Side-chain replacements in a minibinder against acylphosphatase

The target was an acylphosphatase from Bacillaceae, with this sequence: MRIHGIIHGRVQGVGFRFSAKQYAVKHNLCGWVKNKLDGTVEIEVEGKKSEMDSFLSELKRGFHPAIKVTDMILTPLDKEVGYQEFHIKH

The starting design was an 87-residue helical minibinder: MSAAERRRLRRAAERHFDRVIRRVAGDDPELERRLREALREVRGLSSSEVYRRFAAIRSRRAMRFLRAFFRFADELGDEAFEAFMAR

Predicted complex (target, then binder):
């Protein structure tokens, strides 16, 4: 499955993208994560449903207390792209 | 990216964190020592484990360093940060 997300909160400048990458790799998920100019973080993730559910649960919790996720706008996508790794985009 | 470029980026990250530690610790050599010890231990750790290492110092200044540490990836580039974090 593949999911697109926009993440709101205290999510830039607090290690969120690094944490998301570490956890995506741990869960064998591929895709990318990017800081947006409006202060949100954009993410796209694909892989197995069970791993995705675990990853999104950790992401919602914020990984560590310096990160605060206040909202997540998630859109499931029908087609996989076939990402081969997880990147931090600029 | 070449191995030489990766080494250069790691050294740049190390120089950056050295400057931040000196700024944060000021004239407190025990705090400086504990920040450097914690920083040596972070390679290969999750962000949660890194957080716990610095939280264990029980110092507001150590938490200020940790915020700067996580902001480094946003400010100086993810490649340098990842080069520093690699084992």
């Amino acid at each position: 499955m593949r999911i697109h997300g926009i993440i709101h909160g205290r999510v830039q400048g607090v290690g969120f993208r690094f944490s998301a990458k570490q956890y995506a790799v741990k869960h064998n998920l591929c895709g990318w994560v990017k800081n947006k100019l409006d202060g949100t973080v954009e993410i796209e993730v694909e892989g197995k449903k069970s791993e995705m559910d675990s990853f999104l649960s950790e992401l919602k919790r914020g990984f560590h207390p310096a990160i605060k996720v206040t909202d997540m706008i998630l859109t499931p996508l029908d087609k996989e792209v076939g990402y081969q790794e997880f990147h931090i985009k600029h | 990216m070449s191995a030489a470029e990766r080494r250069r980026l790691r050294r740049a990250a190390e120089r950056h964190f050295d400057r931040v530690i000196r700024r944060v610790a000021g004239d407190d050599p025990e705090l400086e020592r504990r920040l450097r010890e914690a920083l040596r231990e972070v390679r290969g750790l999750s962000s949660s484990e890194v957080y716990r290492r610095f939280a264990a110092i029980r110092s507001r200044r150590a938490m200020r360093f940790l915020r700067a540490f996580f902001r480094f990836a946003d400010e100086l580039g993810d490649e340098a940060f990842e080069a520093f974090m690699a084992r």

All structures and outcomes here were computed, and no affinity measurement supports them.

The binder sat on the target through three helices. Its third brought Ser47 to the target's Ser19 and Gln22, and Tyr51 to His64 and Pro65. Its fourth laid Phe70 and Asp74 along the target loop around Gly13 and Gly15. Its fifth covered the target's Phe18 with Phe81 and Met85, while Asp78 and Glu82 paired with the target's Arg17 and Lys21, respectively. Each replacement below was made in the binder and compared with the working design, the best up to that point.

1. The first design had glutamine in place of Ser47, which had hydrogen-bonded to the target's Ser19 and, through its backbone, to Gln22. It underperformed the starting design in silico. No reliable pose emerged, so any crowding by the longer side chain remained a guess.

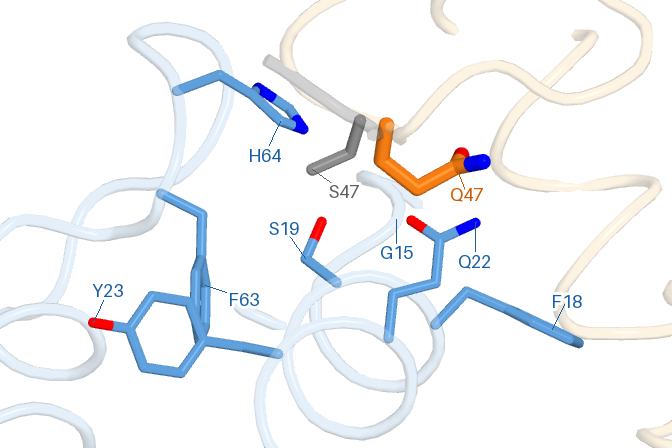
Glutamine in place of Ser47 near the target's Ser19 and Gln22, with the old side chain gray, the new one orange and target residues blue. Dashes in these pictures mark polar contacts in a single prediction; some don't hold up in repeat predictions, and the text doesn't count them.

2. Arginine was put in place of Ser48, which had only grazed the target's Tyr23, Phe63 and His64. This design outperformed the start in silico and became the working design. Arg48 formed a salt bridge with the target's Glu58, lay against Arg61 and Phe63, and hydrogen-bonded to the Phe63 backbone. These gains apparently outweighed the like charge of Arg61.

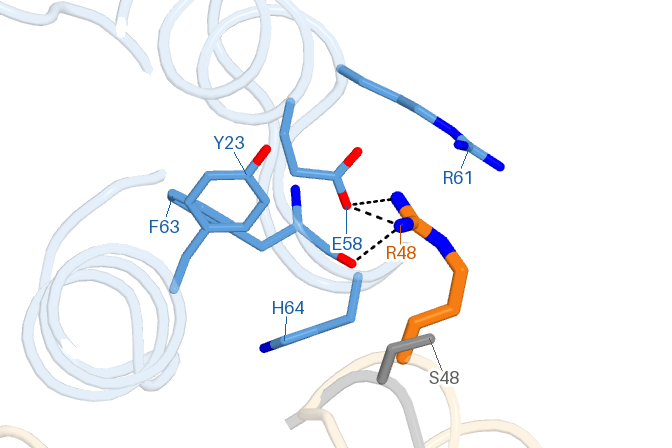
Arginine in place of Ser48, with the target's Glu58, Arg61 and Phe63.

3. Glutamine went in place of Glu82, which had touched the target's Phe18 and formed a salt bridge with Lys21. The design underperformed in silico. Gln82 held no lasting contact, suggesting that the negative charge had helped.

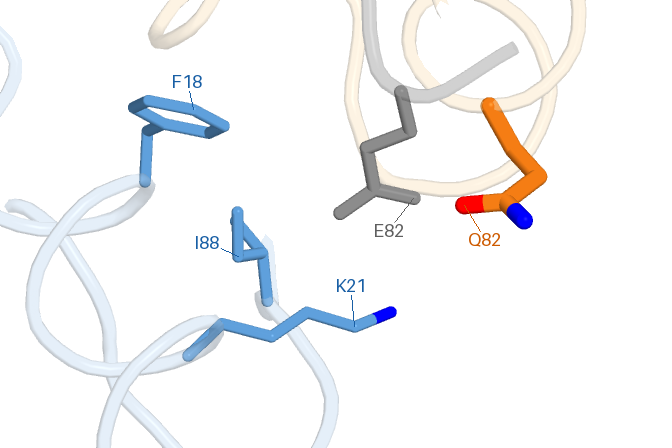
Glutamine in place of Glu82, with the target's Phe18 and Lys21.

4. The next design carried isoleucine in place of Phe81, which had rested on the target's Phe18. It outperformed the working design in silico and took over that role. Ile81 touched both Phe18 and Lys21, and the pose shifted, bringing the binder's Ser47 and Phe69 onto Phe18. The more compact side chain probably let the helices settle differently around that ring.

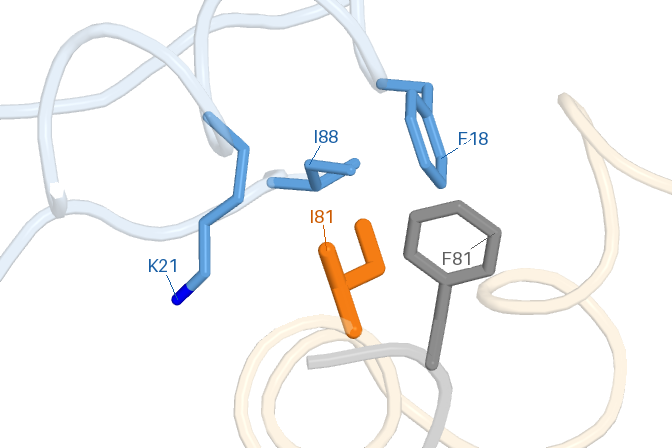
Isoleucine in place of Phe81 near the target's Phe18 and Lys21, with the old binder laid onto the new pose.

5. Serine was tried in place of Asp78. In the shifted pose, the aspartate had touched the target's Lys21, His87 and Ile88, with a salt bridge to Lys21 and a hydrogen bond to the Ile88 backbone. In silico, the design underperformed. Ser78 merely brushed Ile88 and His90, presumably lacking the charge and reach to keep those bonds.

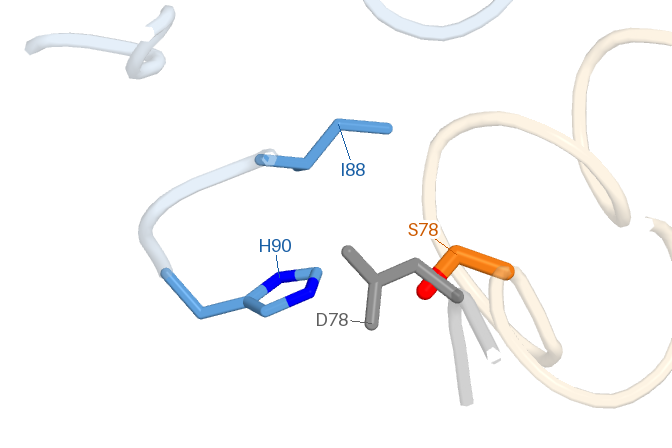
Serine in place of Asp78 near the target's Ile88 and His90, with the old binder laid onto the new pose.

6. Glutamine in place of Glu82 was tested in the new pose, where the glutamate lay against the target's Val25. It underperformed in silico here too. Gln82 touched Lys21 instead. No salt bridge was at stake this time, though a looser attraction to that lysine may have been lost.

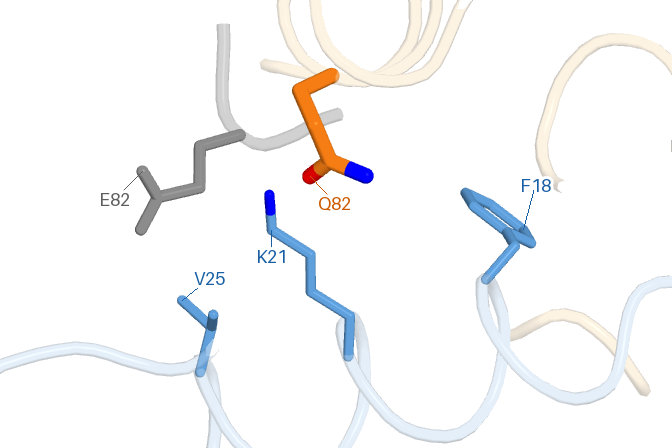
Glutamine in place of Glu82, with the target's Lys21 and Val25.

7. Serine returned in place of Arg48, which had paired with the target's Glu58 and touched Arg61, Phe63 and His64. The design underperformed by a wide margin in silico. Ser48 hardly reached the target and the pose moved, supporting the view that the arginine anchored this end of the interface.

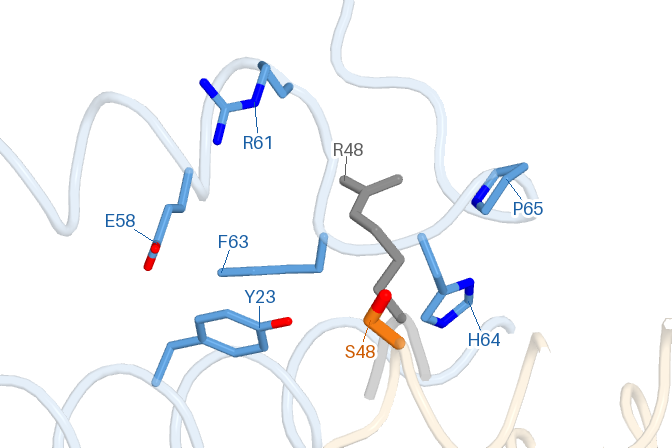
Serine in place of Arg48, with the target's Glu58, Arg61, Phe63 and His64.

8. Alanine stood in place of Glu32, a second-helix residue without a persistent target contact. The design roughly matched the working design in silico and was not kept. Ala32 made no steady contact either, consistent with a position of little consequence to the interface.

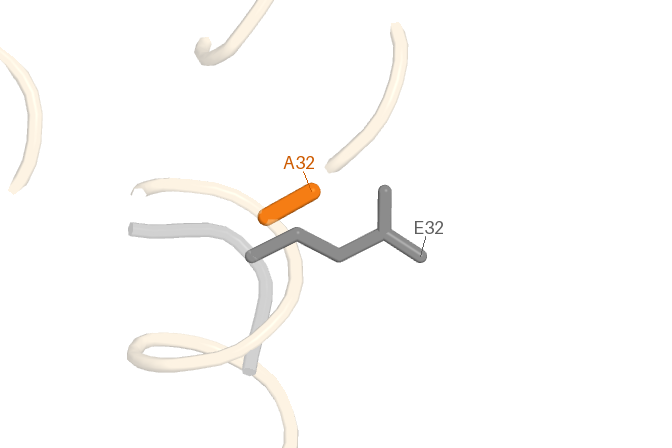
Alanine in place of Glu32, with no target residue close enough to draw.

9. Glutamate was put in place of Asp78, the partner of the target's Lys21 and Ile88 backbone. This design underperformed in silico. Glu78 kept the salt bridge and touched Ile88, but lost the backbone hydrogen bond and the His87 contact. Charge alone seemed insufficient, since the extra methylene probably misplaced the carboxylate.

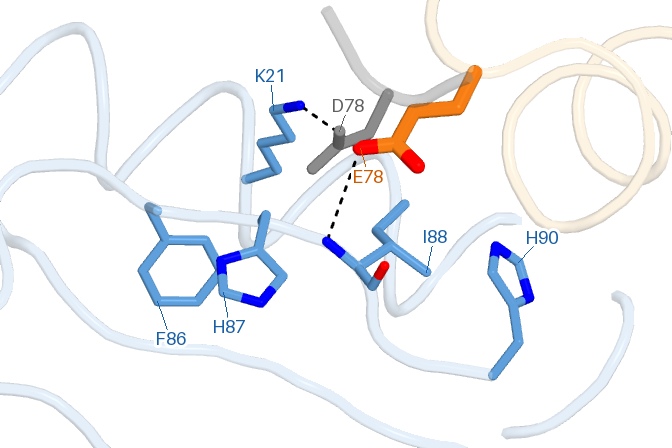
Glutamate in place of Asp78, with the target's Lys21, His87 and Ile88.

10. Valine went in place of Ile81, which had lain against the target's Phe18 and Lys21. The result underperformed heavily in silico. Val81 touched the same residues, but the backbones of the binder's Leu45 and Ser47 lost their hydrogen bonds to the target's Gln22. Isoleucine may have supplied the best-fitting bulk between valine and phenylalanine, although the local contacts did not explain so large a drop.

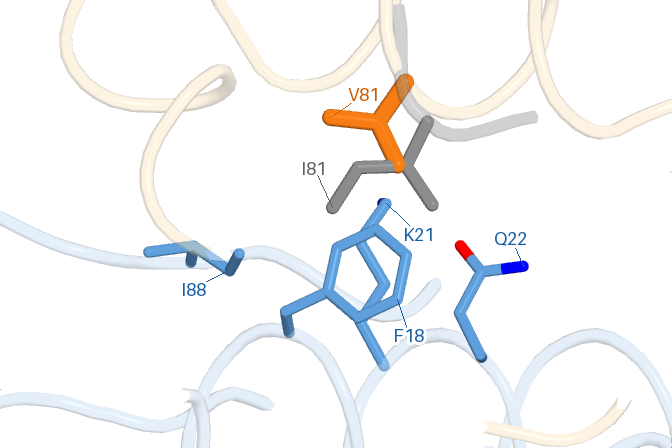
Valine in place of Ile81, with the target's Phe18, Lys21 and Gln22.

11. This design had histidine in place of Tyr51, whose ring had covered the target's His64, Pro65 and Ala66. It underperformed in silico. His51 kept the first two contacts but not Ala66, so the smaller, more polar ring probably covered the loop less well.

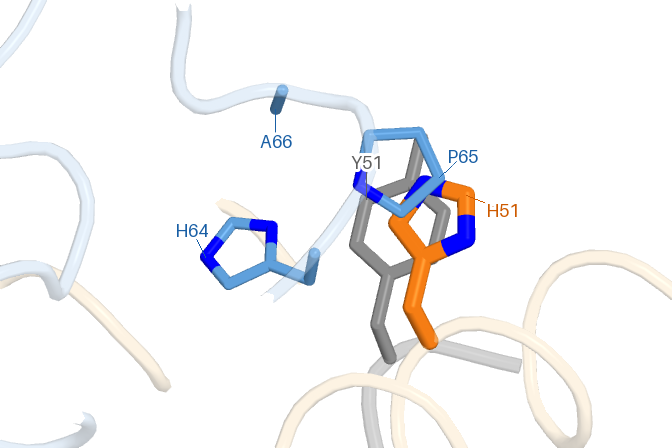
Histidine in place of Tyr51, with the target's His64, Pro65 and Ala66.

12. Tyrosine was tried in place of Phe70, which had nestled against the target's Gly15, Phe18 and His64. In silico, the design underperformed markedly. Tyr70 gained Val14 but left Phe18, while the binder's Arg48 came away from Arg61 and His64. The added hydroxyl may have been hard to accommodate in this close packing.

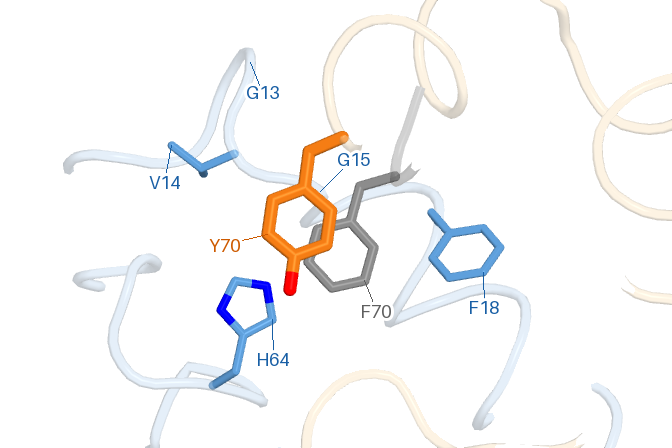
Tyrosine in place of Phe70, with the target's Val14, Gly15, Phe18 and His64.

13. Leucine stood in place of Asp78, which had bridged the target's Lys21 and Ile88. The design underperformed severely in silico. Leu78 touched only Ile88. Although shaped much like aspartate, leucine could offer neither a charge nor a side-chain hydrogen bond, the likely cause of the drop.

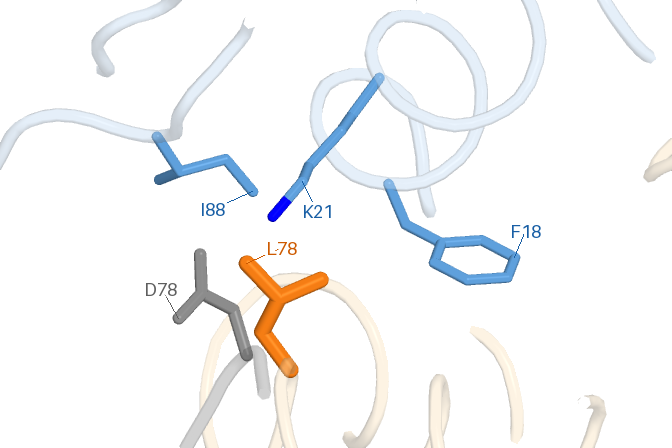
Leucine in place of Asp78 near the target's Lys21 and Ile88, with the old binder laid onto the new pose.

14. Asparagine went in place of Asp78, exchanging the carboxylate that had engaged the target's Lys21 and Ile88 for an amide. It underperformed in silico. Asn78 hydrogen-bonded to His90 and kept none of the old contacts, suggesting that aspartate's size without its charge was not enough.

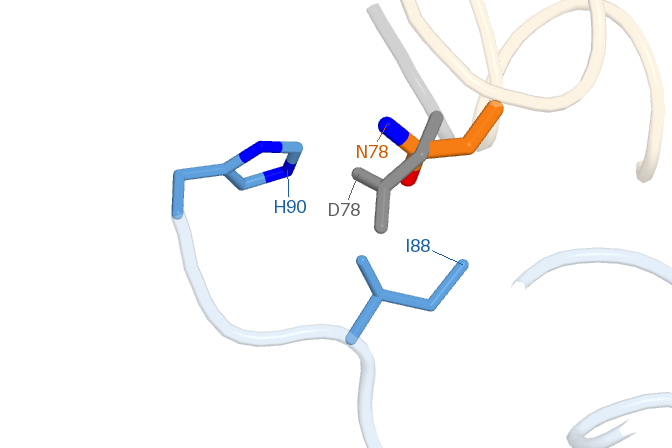
Asparagine in place of Asp78 near the target's Ile88 and His90, with the old binder laid onto the new pose.

15. Leucine was put in place of Ala73, which had just skimmed the target's Ile88. This design greatly underperformed in silico. Leu73 reached the target's Phe18, but the binder's Arg48 lost its packing against Arg61, Phe63 and His64. Extra bulk in the middle of the interface may have levered that end away.

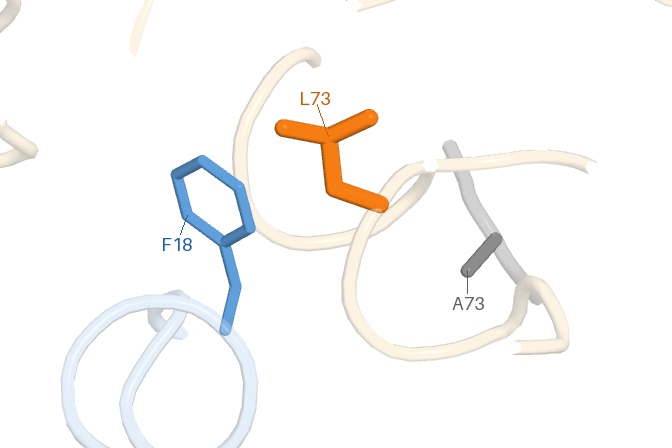
Leucine in place of Ala73 near the target's Phe18, with the old binder laid onto the new pose.

16. The next design carried histidine in place of Asp78, the residue bonded to the target's Lys21 and Ile88. It underperformed the working design in silico. His78 leaned on Ile88 and His90 without either bond, and ring packing was apparently a poor substitute for a short carboxylate.

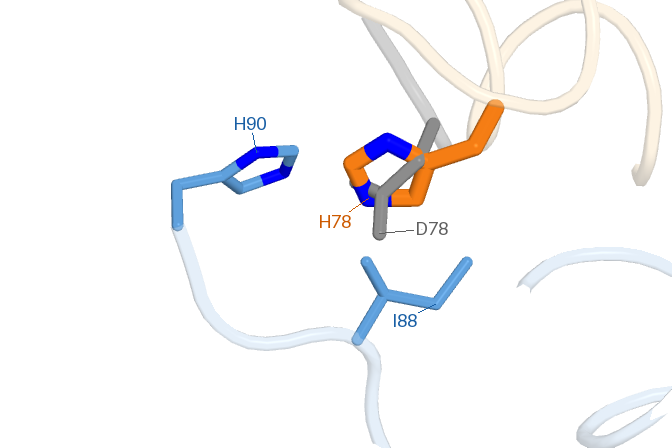
Histidine in place of Asp78 near the target's Ile88 and His90, with the old binder laid onto the new pose.

17. Isoleucine was tried in place of Ala13, a first-helix residue with no stable target contact. The design outperformed in silico and became the working design. Ile13 also stayed clear of the target. Elsewhere, the binder's Ser47 and Ala73 gained packing on His64 and Phe18, respectively, and Arg48 formed a backbone-to-backbone hydrogen bond with Phe63, while some other contacts lapsed. Altered packing within the binder was a possible cause, but the contacts did not establish it.

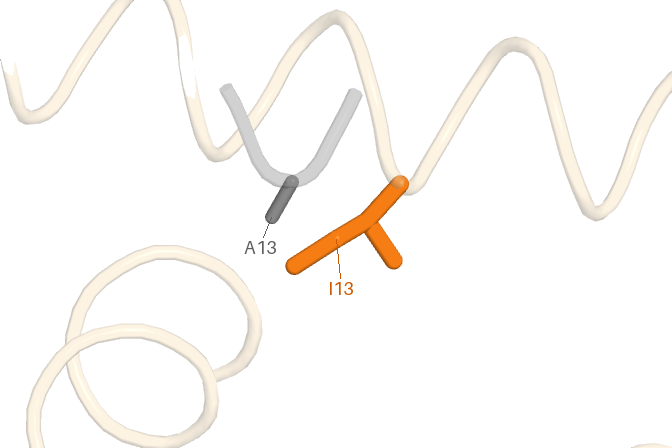
Isoleucine in place of Ala13, with no target residue close enough to draw.

18. Glutamine stood in place of Leu76, a loop residue in slight contact with the target's Ile88. In silico, this design underperformed. The Gln76 backbone hydrogen-bonded to His90, but the binder's Arg48 lost its backbone-to-backbone bond with Phe63 and its packing on Arg61. The leucine may have helped position the flanking helices.

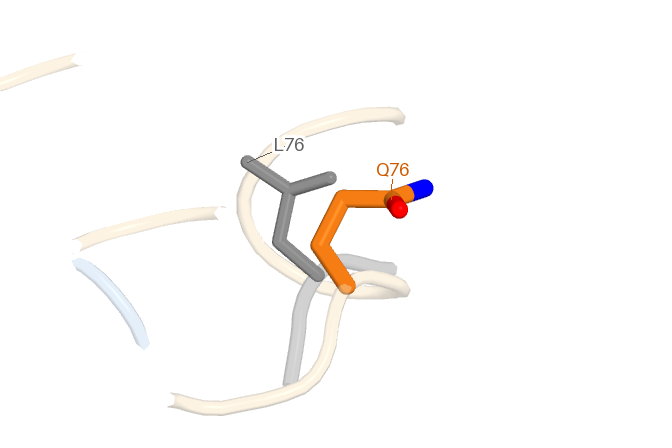
Glutamine in place of Leu76, with no target residue close enough to draw.

19. Glutamate went in place of Asp74, which had hydrogen-bonded to the target's backbone at Gly13, Phe16, Arg17 and Phe18 and formed a salt bridge with Arg17. The design underperformed substantially in silico. Glu74 kept most of these bonds but lost Gly13, and the binder's Asp78 no longer packed on Ile88. The longer side chain probably fitted the loop only by displacing its neighbours.

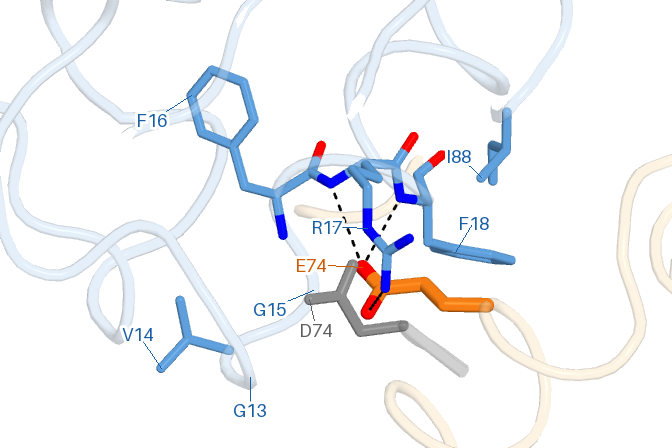
Glutamate in place of Asp74, with the target's Gly13, Phe16, Arg17 and Phe18.

The best design overall was design 17, combining Ile13, Arg48 and Ile81. It far outperformed the start in silico and had a confidently predicted interface. Its sequence was: MSAAERRRLRRAIERHFDRVIRRVAGDDPELERRLREALREVRGLSSREVYRRFAAIRSRRAMRFLRAFFRFADELGDEAIEAFMAR

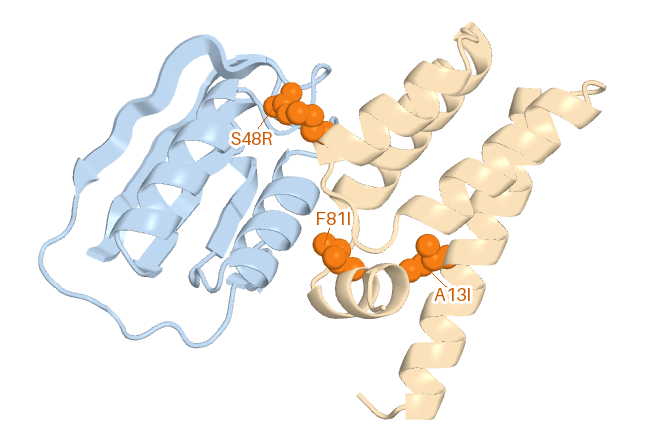
The whole final complex, with the target pale blue, the binder pale orange and the side chains that differ from the start as orange spheres.

For this target, the predictions favored two short carboxylates on the binder: Asp74 against the backbone of the target's Gly13 to Phe18 stretch and beside Arg17, and Asp78 between Lys21 and the Ile88 backbone. Glutamate did not substitute well for either, and neutral residues fared worse than aspartate at 78. Glutamate was preferred to glutamine at 82, near Lys21.

Around the target's Phe18, the predictions favored closely sized nonpolar side chains: the binder's Phe70, Ala73 and Ile81, accompanied by the untested Met85. At the other end, they favored Arg48 reaching to the target's Glu58 and Phe63, Tyr51 covering His64 and Pro65, and a small Ser47 beside Ser19. Outside the main contacts, Ile13 and Leu76 were preferred for less certain reasons. The changes to avoid, on these predictions, were added bulk at 47 or 73, a hydroxyl on the ring at 70, a smaller side chain at 48 or 51, and valine or phenylalanine at 81.